# Substitutions in a minibinder directed at an acyl carrier protein

The target was an acyl carrier protein from Lactobacillaceae, one of a family of small proteins that shuttle acyl chains between enzymes. The site was a largely helical surface, flanked by loops, that mixed exposed hydrophobic side chains with polar and charged ones.

Target sequence: MEKLKAIISNYTNKNIDANSNLLIDLGLYSMEIASLAHDVEQAFNIRIQFSDLKHVQTVKDLQNLITNKEGV

Starting 85-residue minibinder: GSIEEIIKKNPAIQKILKKHGTPSEIKQFYKVLEWVAKQAKDPEKAIKIFKKIAKENSPHDTLFEQLMYYAENHPELFKEILLSQ

Folding the sequences together gives this model.
Amino acid sequence: MEKLKAIISNYTNKNIDANSNLLIDLGLYSMEIASLAHDVEQAFNIRIQFSDLKHVQTVKDLQNLITNKEGV
Amino acid sequence: GSIEEIIKKNPAIQKILKKHGTPSEIKQFYKVLEWVAKQAKDPEKAIKIFKKIAKENSPHDTLFEQLMYYAENHPELFKEILLSQ
């Protein structure tokens, strides 16, 4: 969670919580979300498909996606 | 990387980046291209994904609007990007 928050902090000055909505609360539009997805792939050594993001709305949703991709 | 070389050698894209792009936005553009290239099996799919991302972006983002328009009219761009991967 903290590693993800650190990455997201490069895109916003707002407070970042697990329930923060990426668009509504943090102001991240699709280009920022795509750029963020690339950063997350590099940082966590995982692959994120465009289809994976369809159900990602909050920081917690993105953390759950990362955790699932890491093969827990 | 090879995507950066392709973009740096493209005078039309460089003009768009120079006129409309901040360093941060240009960096985001390269990251988005790399991410799209990992998603797509062919140039037509890559353009479709890029268009969807750009279309759903901020309504006042001139840089990505111009880049989307360029990509729509120059299908060879993503063909070259995918071949370089």

All structures were modelled, so every effect on binding should be read as a prediction rather than a measurement.

Initially, binder helix 3 lay along target residues M31 to E41 and reached the loop around target I48. Helix 4 met target Y29, S30, M31, A34 and F50, while helix 5 touched target M31. Each trial was compared with the baseline, the best design up to that point.

## Trial 1: V32→T

V32→T, in helix 3, ranked lower than the starting design and was discarded. Valine had rested against target M31, A34 and S35, whereas the variant could not be placed reliably. Threonine has nearly the same shape, which suggested that its hydroxyl was unwelcome in this mostly nonpolar patch.

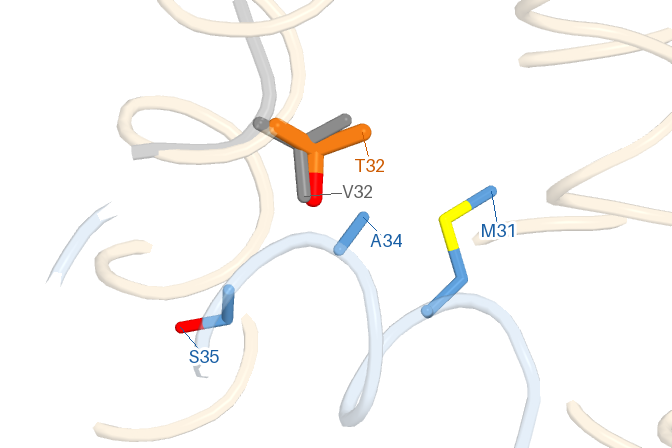
V32→T, with the old side chain in gray, the new one in orange and target M31, A34 and S35 in blue. Only one of the repeated predictions is pictured each time, with dashes for its possible hydrogen bonds; the discussion ignores those that don't recur across predictions.

## Trial 2: I53→L

The helix 4 substitution I53→L was predicted to boost binding and entered the baseline. Leucine kept the backbone hydrogen bond to target S30 and the packing against S30, M31 and A34, but left target F50. The binder's own F50 gained contact with target M31. Moving the side-chain branch outward may have eased the fit around that methionine.

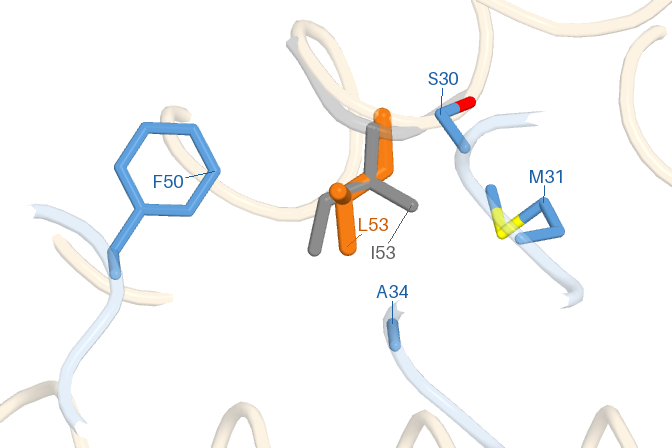
I53→L beside target S30, M31, A34 and F50.

## Trial 3: W35→E/F64→W

W35→E/F64→W ranked far lower and was dropped. In helix 3, W35 had spanned target A34, A37, H38, Q49, F50 and L53 and hydrogen-bonded to the I48 backbone; in helix 5, F64 had touched target M31. No dependable pose emerged. Replacing a broad ring with a charge was a plausible cause, although extra bulk at position 64 could have contributed.

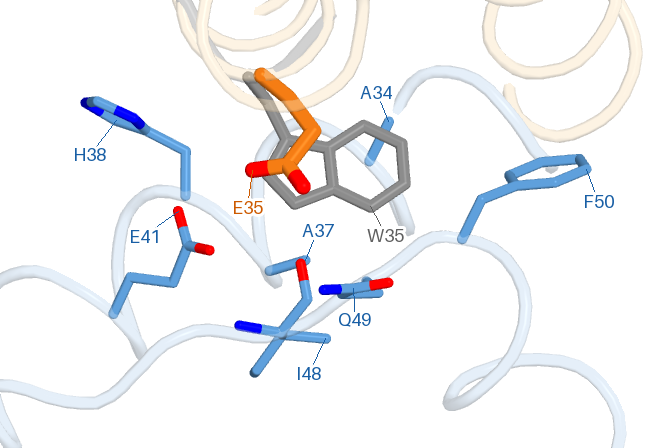
W35→E overlaid on the earlier pose, near target A34, H38, I48 and F50.

## Trial 4: E34→S/Q39→V/N57→Q

Together, E34→S/Q39→V/N57→Q were predicted to diminish binding, so the baseline stood. Binder S34 gained a hydrogen bond to target H38, and Q57 one to target E32. Valine at 39 still touched target Q49 but could not reproduce glutamine's bonds to the target backbone at I48 and F50. That loss may have outweighed the gains.

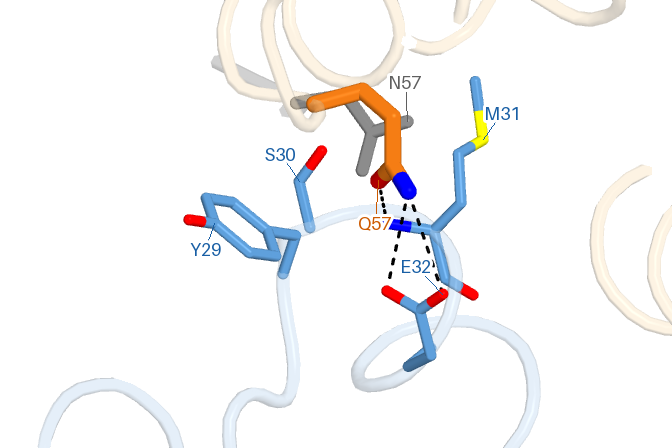
N57→Q with target Y29, S30, M31 and E32.

## Trial 5: L53→M/A54→D/S58→Y

The helix 4 variant L53→M/A54→D/S58→Y ranked much lower and was not kept. Binder L53 had packed against target S30, M31 and A34, A54 had grazed target M31, and S58 had met target Y29. The variant's placement was uncertain. A carboxylate beside methionine could be costly, but the individual effects were not separable.

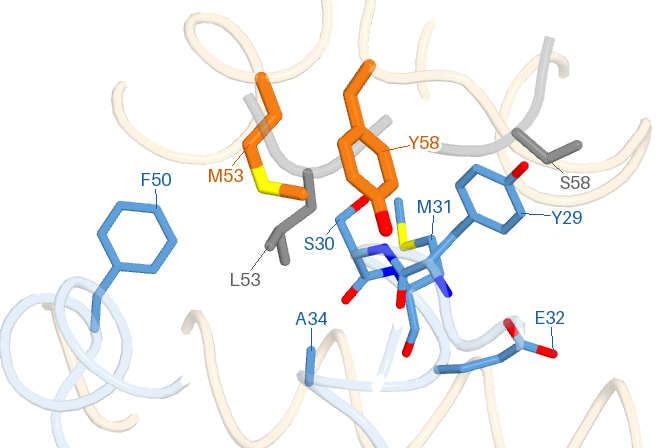
L53→M/S58→Y superimposed on the earlier pose, near target Y29, S30, M31 and A34.

## Trial 6: A54→L

A54→L left the ranking essentially unchanged and was not adopted. Leucine turned a marginal contact with target M31 into real packing, while binder F50 and L53 lost theirs with that residue. Among other shifts, binder K38 exchanged its salt bridge to target E41 for a backbone hydrogen bond with target R47. Gains and losses apparently cancelled.

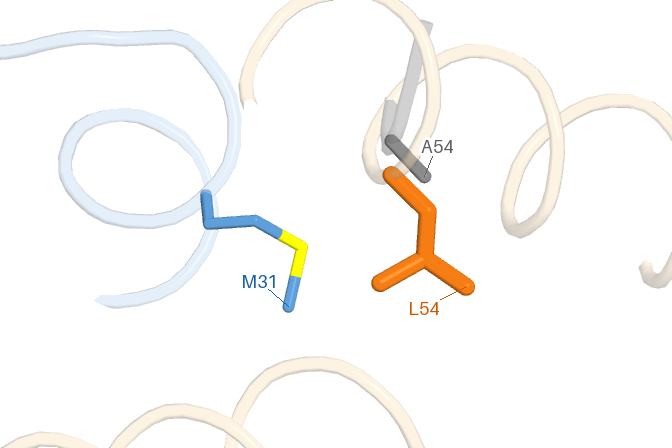
A54→L next to target M31.

## Trial 7: L53→W/E56→N

L53→W/E56→N was predicted to diminish binding sharply and was set aside. Leucine had fitted against target S30, M31 and A34, whereas E56 had only brushed target Y29 and S30. Tryptophan may have been too large for leucine's space, though without a trustworthy pose this remained conjecture.

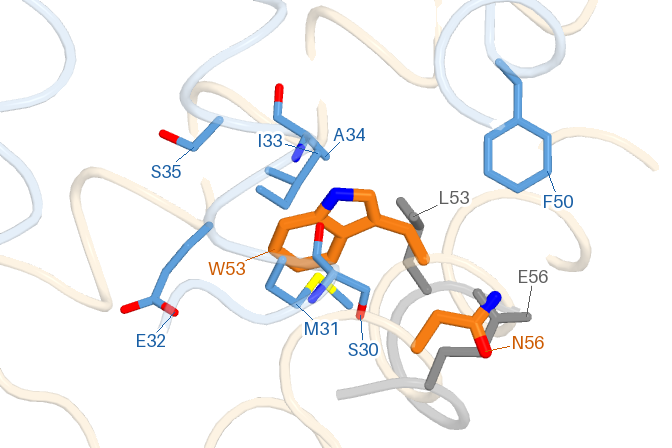
L53→W/E56→N laid over the earlier pose, near target S30, M31, A34 and F50.

## Trial 8: W35→N/A54→L

With W35→N/A54→L, the design ranked far lower, and the baseline was retained. The complex could not be modelled confidently. Because A54→L alone had been neutral, the result implicated position 35: asparagine was presumably too small and polar to cover the target surface between A34 and F50.

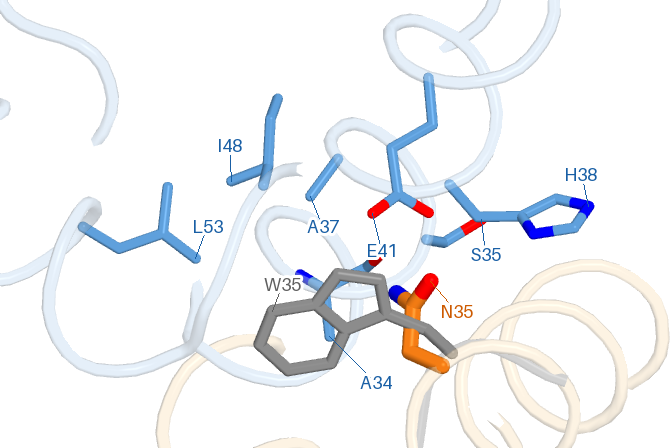
W35→N mapped onto the earlier pose, near target A34, A37, H38 and I48.

## Trial 9: K31→R/L53→F

K31→R/L53→F ranked much lower and was rejected. K31, in helix 3, had lain against target S35 and H38 and formed a salt bridge with target D39. No reliable arrangement was found for the variant. Since arginine preserves the charge, crowding by a ring at binder position 53 seemed the likelier explanation, but neither substitution was tested alone.

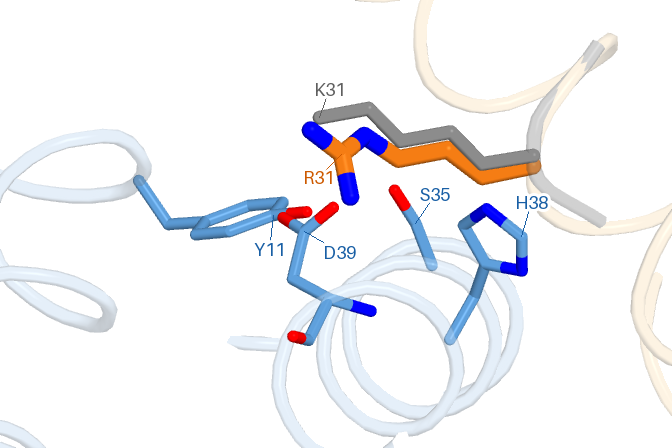
K31→R overlaid on the earlier pose, with target Y11, S35, H38 and D39.

## Trial 10: K52→E

Predicted binding was about the same after K52→E, and the baseline did not change. Both side chains packed from helix 4 against target F50. Tolerance of the reversed charge suggested that this contact relied on their shared aliphatic stem.

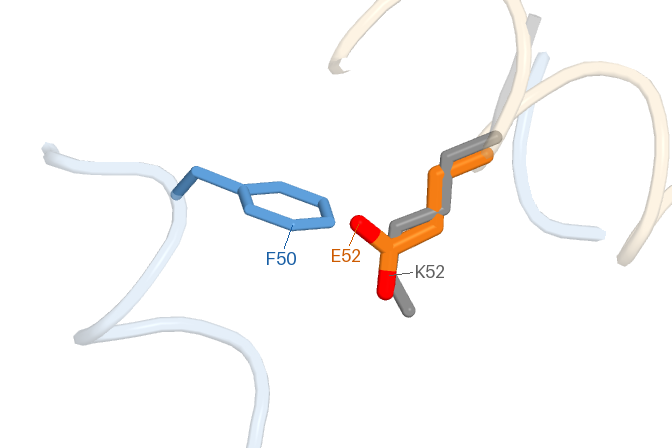
K52→E beside target F50.

## Trial 11: E25→Q/Q28→N

The helix 3 pair E25→Q/Q28→N ranked higher and became the baseline. The shorter N28 kept glutamine's packing against target S35 and added a hydrogen bond to it. Position 25 made no persistent target contact in either form. The new bond may have helped, as may removing a negative charge from a helix facing acidic residues.

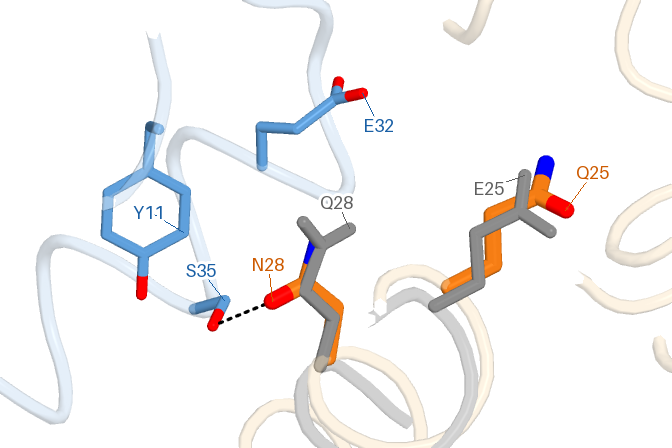
E25→Q/Q28→N with target Y11, E32 and S35.

## Trial 12: N28→V

N28→V was predicted to boost binding and was carried forward. Valine gave up the hydrogen bond to target S35 but packed against target M31, E32 and S35, while binder L53 lost contact with M31. Broader packing appeared to be worth more here than the polar bond.

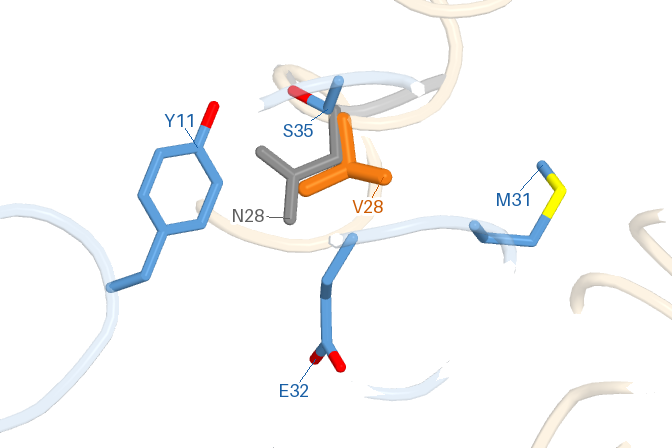
N28→V among target Y11, M31, E32 and S35.

## Trial 13: K38→Q/K52→E/A54→L

K38→Q/K52→E/A54→L ranked higher, and all three joined the baseline. In helix 3, Q38 replaced the salt bridge to target E41 with a hydrogen bond to target R47. Binder E52 stayed against target F50, and L54 packed against target M31. Binder E56 also engaged target Y29 and S30, although V28, N57 and S58 surrendered contacts. K52→E and A54→L had each been neutral on an earlier baseline, so the gain could reflect Q38 or the combination.

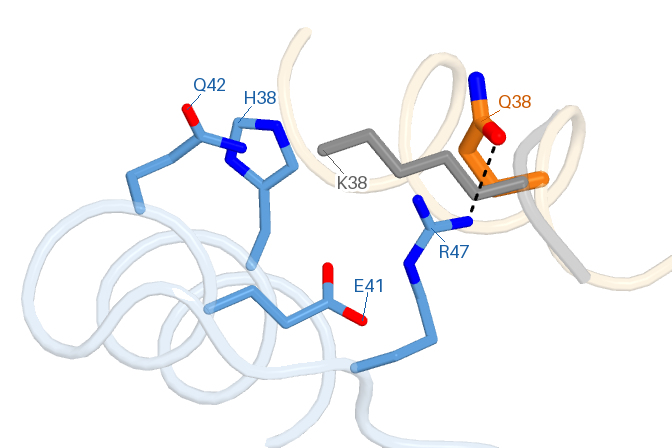
K38→Q with target H38, E41, Q42 and R47.

## Trial 14: K31→Q/L54→T

K31→Q/L54→T was predicted to diminish binding greatly and was discarded. Q31 offered target D39 a neutral hydrogen bond in place of the salt bridge, and T54 scarcely reached target M31. Binder V32 and E56 lost contacts too. Weaker electrostatics, poorer hydrophobic packing or both could have been responsible.

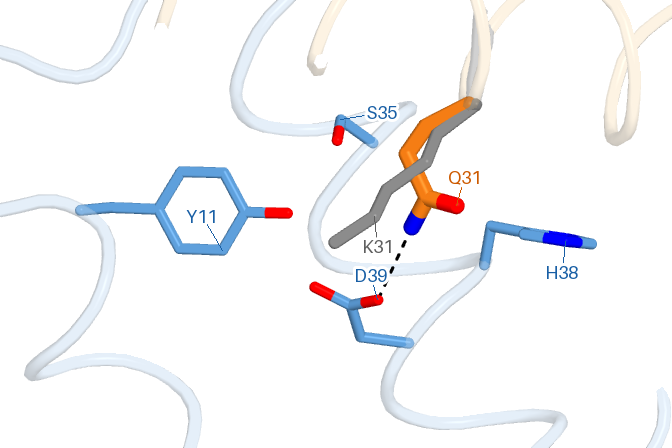
K31→Q near target Y11, S35, H38 and D39.

## Trial 15: Q38→H/E56→F/N57→H

The variant Q38→H/E56→F/N57→H ranked far lower and was not retained. Histidine at binder position 38 lost the bond to target R47. F56 packed against target S30 and F50 without glutamate's hydrogen bonds, and H57 lost asparagine's bonds to target E32 and the S30 and M31 backbone. The rings apparently could not replace this polar network.

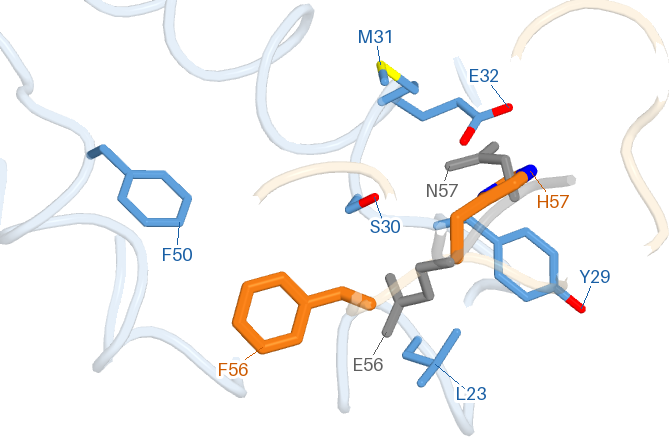
E56→F/N57→H near target Y29, S30, M31, E32 and F50.

## Trial 16: L54→F

On its own, L54→F ranked far lower, leaving leucine in place. Despite its size, phenylalanine only grazed target S30 and M31. Binder V32 lost target A34 and S35, although helix 4 recovered some contacts. Since the small alanine had been tolerated, the rigid ring probably disturbed the seating of the helices, beyond simply forfeiting leucine's contact with M31.

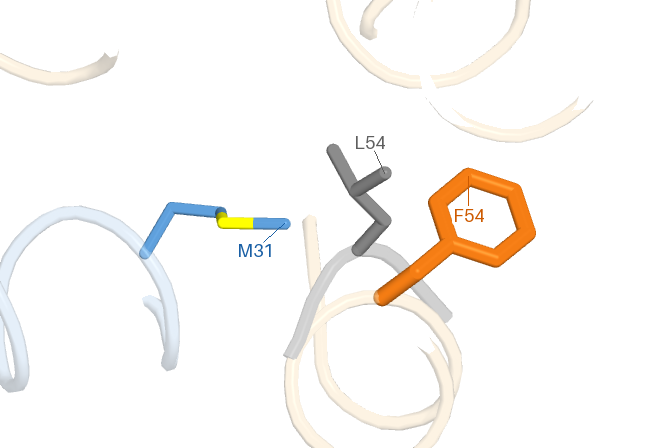
L54→F beside target M31.

## Trial 17: Q39→Y

Q39→Y was predicted to diminish binding severely and was dropped. From helix 3, glutamine had touched target Q49 and hydrogen-bonded to the target backbone at I48 and F50; the variant had no convincing pose. Tyrosine, like valine in trial 4, lacks the amide that seemed suited to this backbone.

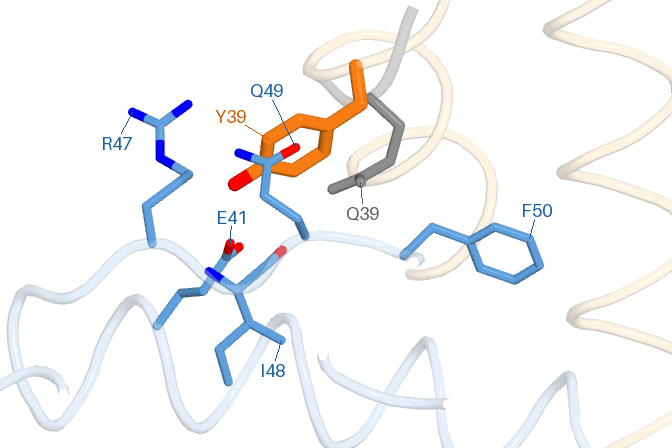
Q39→Y superimposed on the earlier pose, near target I48, Q49 and F50.

## The final design and the target's preferences

The best design came from trial 13. It carried E25→Q/Q28→V/K38→Q/K52→E/I53→L/A54→L, ranked far higher than the start and had a confidently predicted interface.

Final sequence: GSIEEIIKKNPAIQKILKKHGTPSQIKVFYKVLEWVAQQAKDPEKAIKIFKELLKENSPHDTLFEQLMYYAENHPELFKEILLSQ

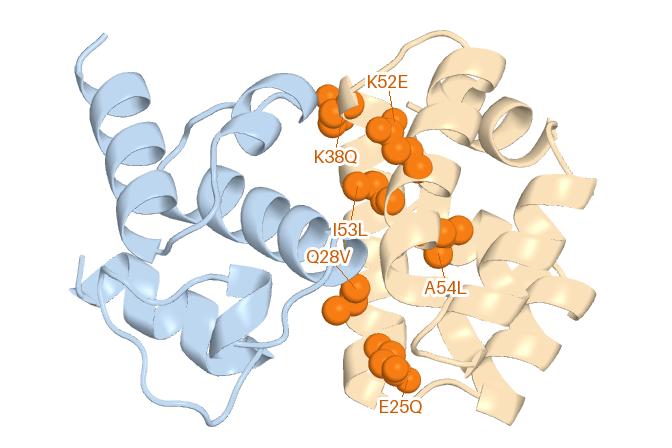
The final complex, with the target in pale blue, the binder in pale orange and side chains that differ from the start as orange spheres.

The predictions favored moderately sized aliphatic side chains around target M31 and A34: valine at binder positions 28 and 32, leucine at 53, and leucine or alanine at 54. Binder F50 and F64 also bordered that methionine, and the broad ring of W35 covered the surface extending to target F50.

Around this core, the higher-ranking models kept specific polar pairings. Binder Q39 bonded to the target backbone at I48 and F50, K31 to target D39, and Q38 to target R47, while E56 and N57 held the target segment from Y29 to E32. Of these, only Q39 was tested alone. Position 52 accepted either charge.

The predictions disfavored a hydroxyl at binder position 32 and aromatic rings at 39 or 54. Combined substitutions also argued, less directly, against smaller polar residues at 35, rings at 53, 56 or 57, and removing the positive charge at 31.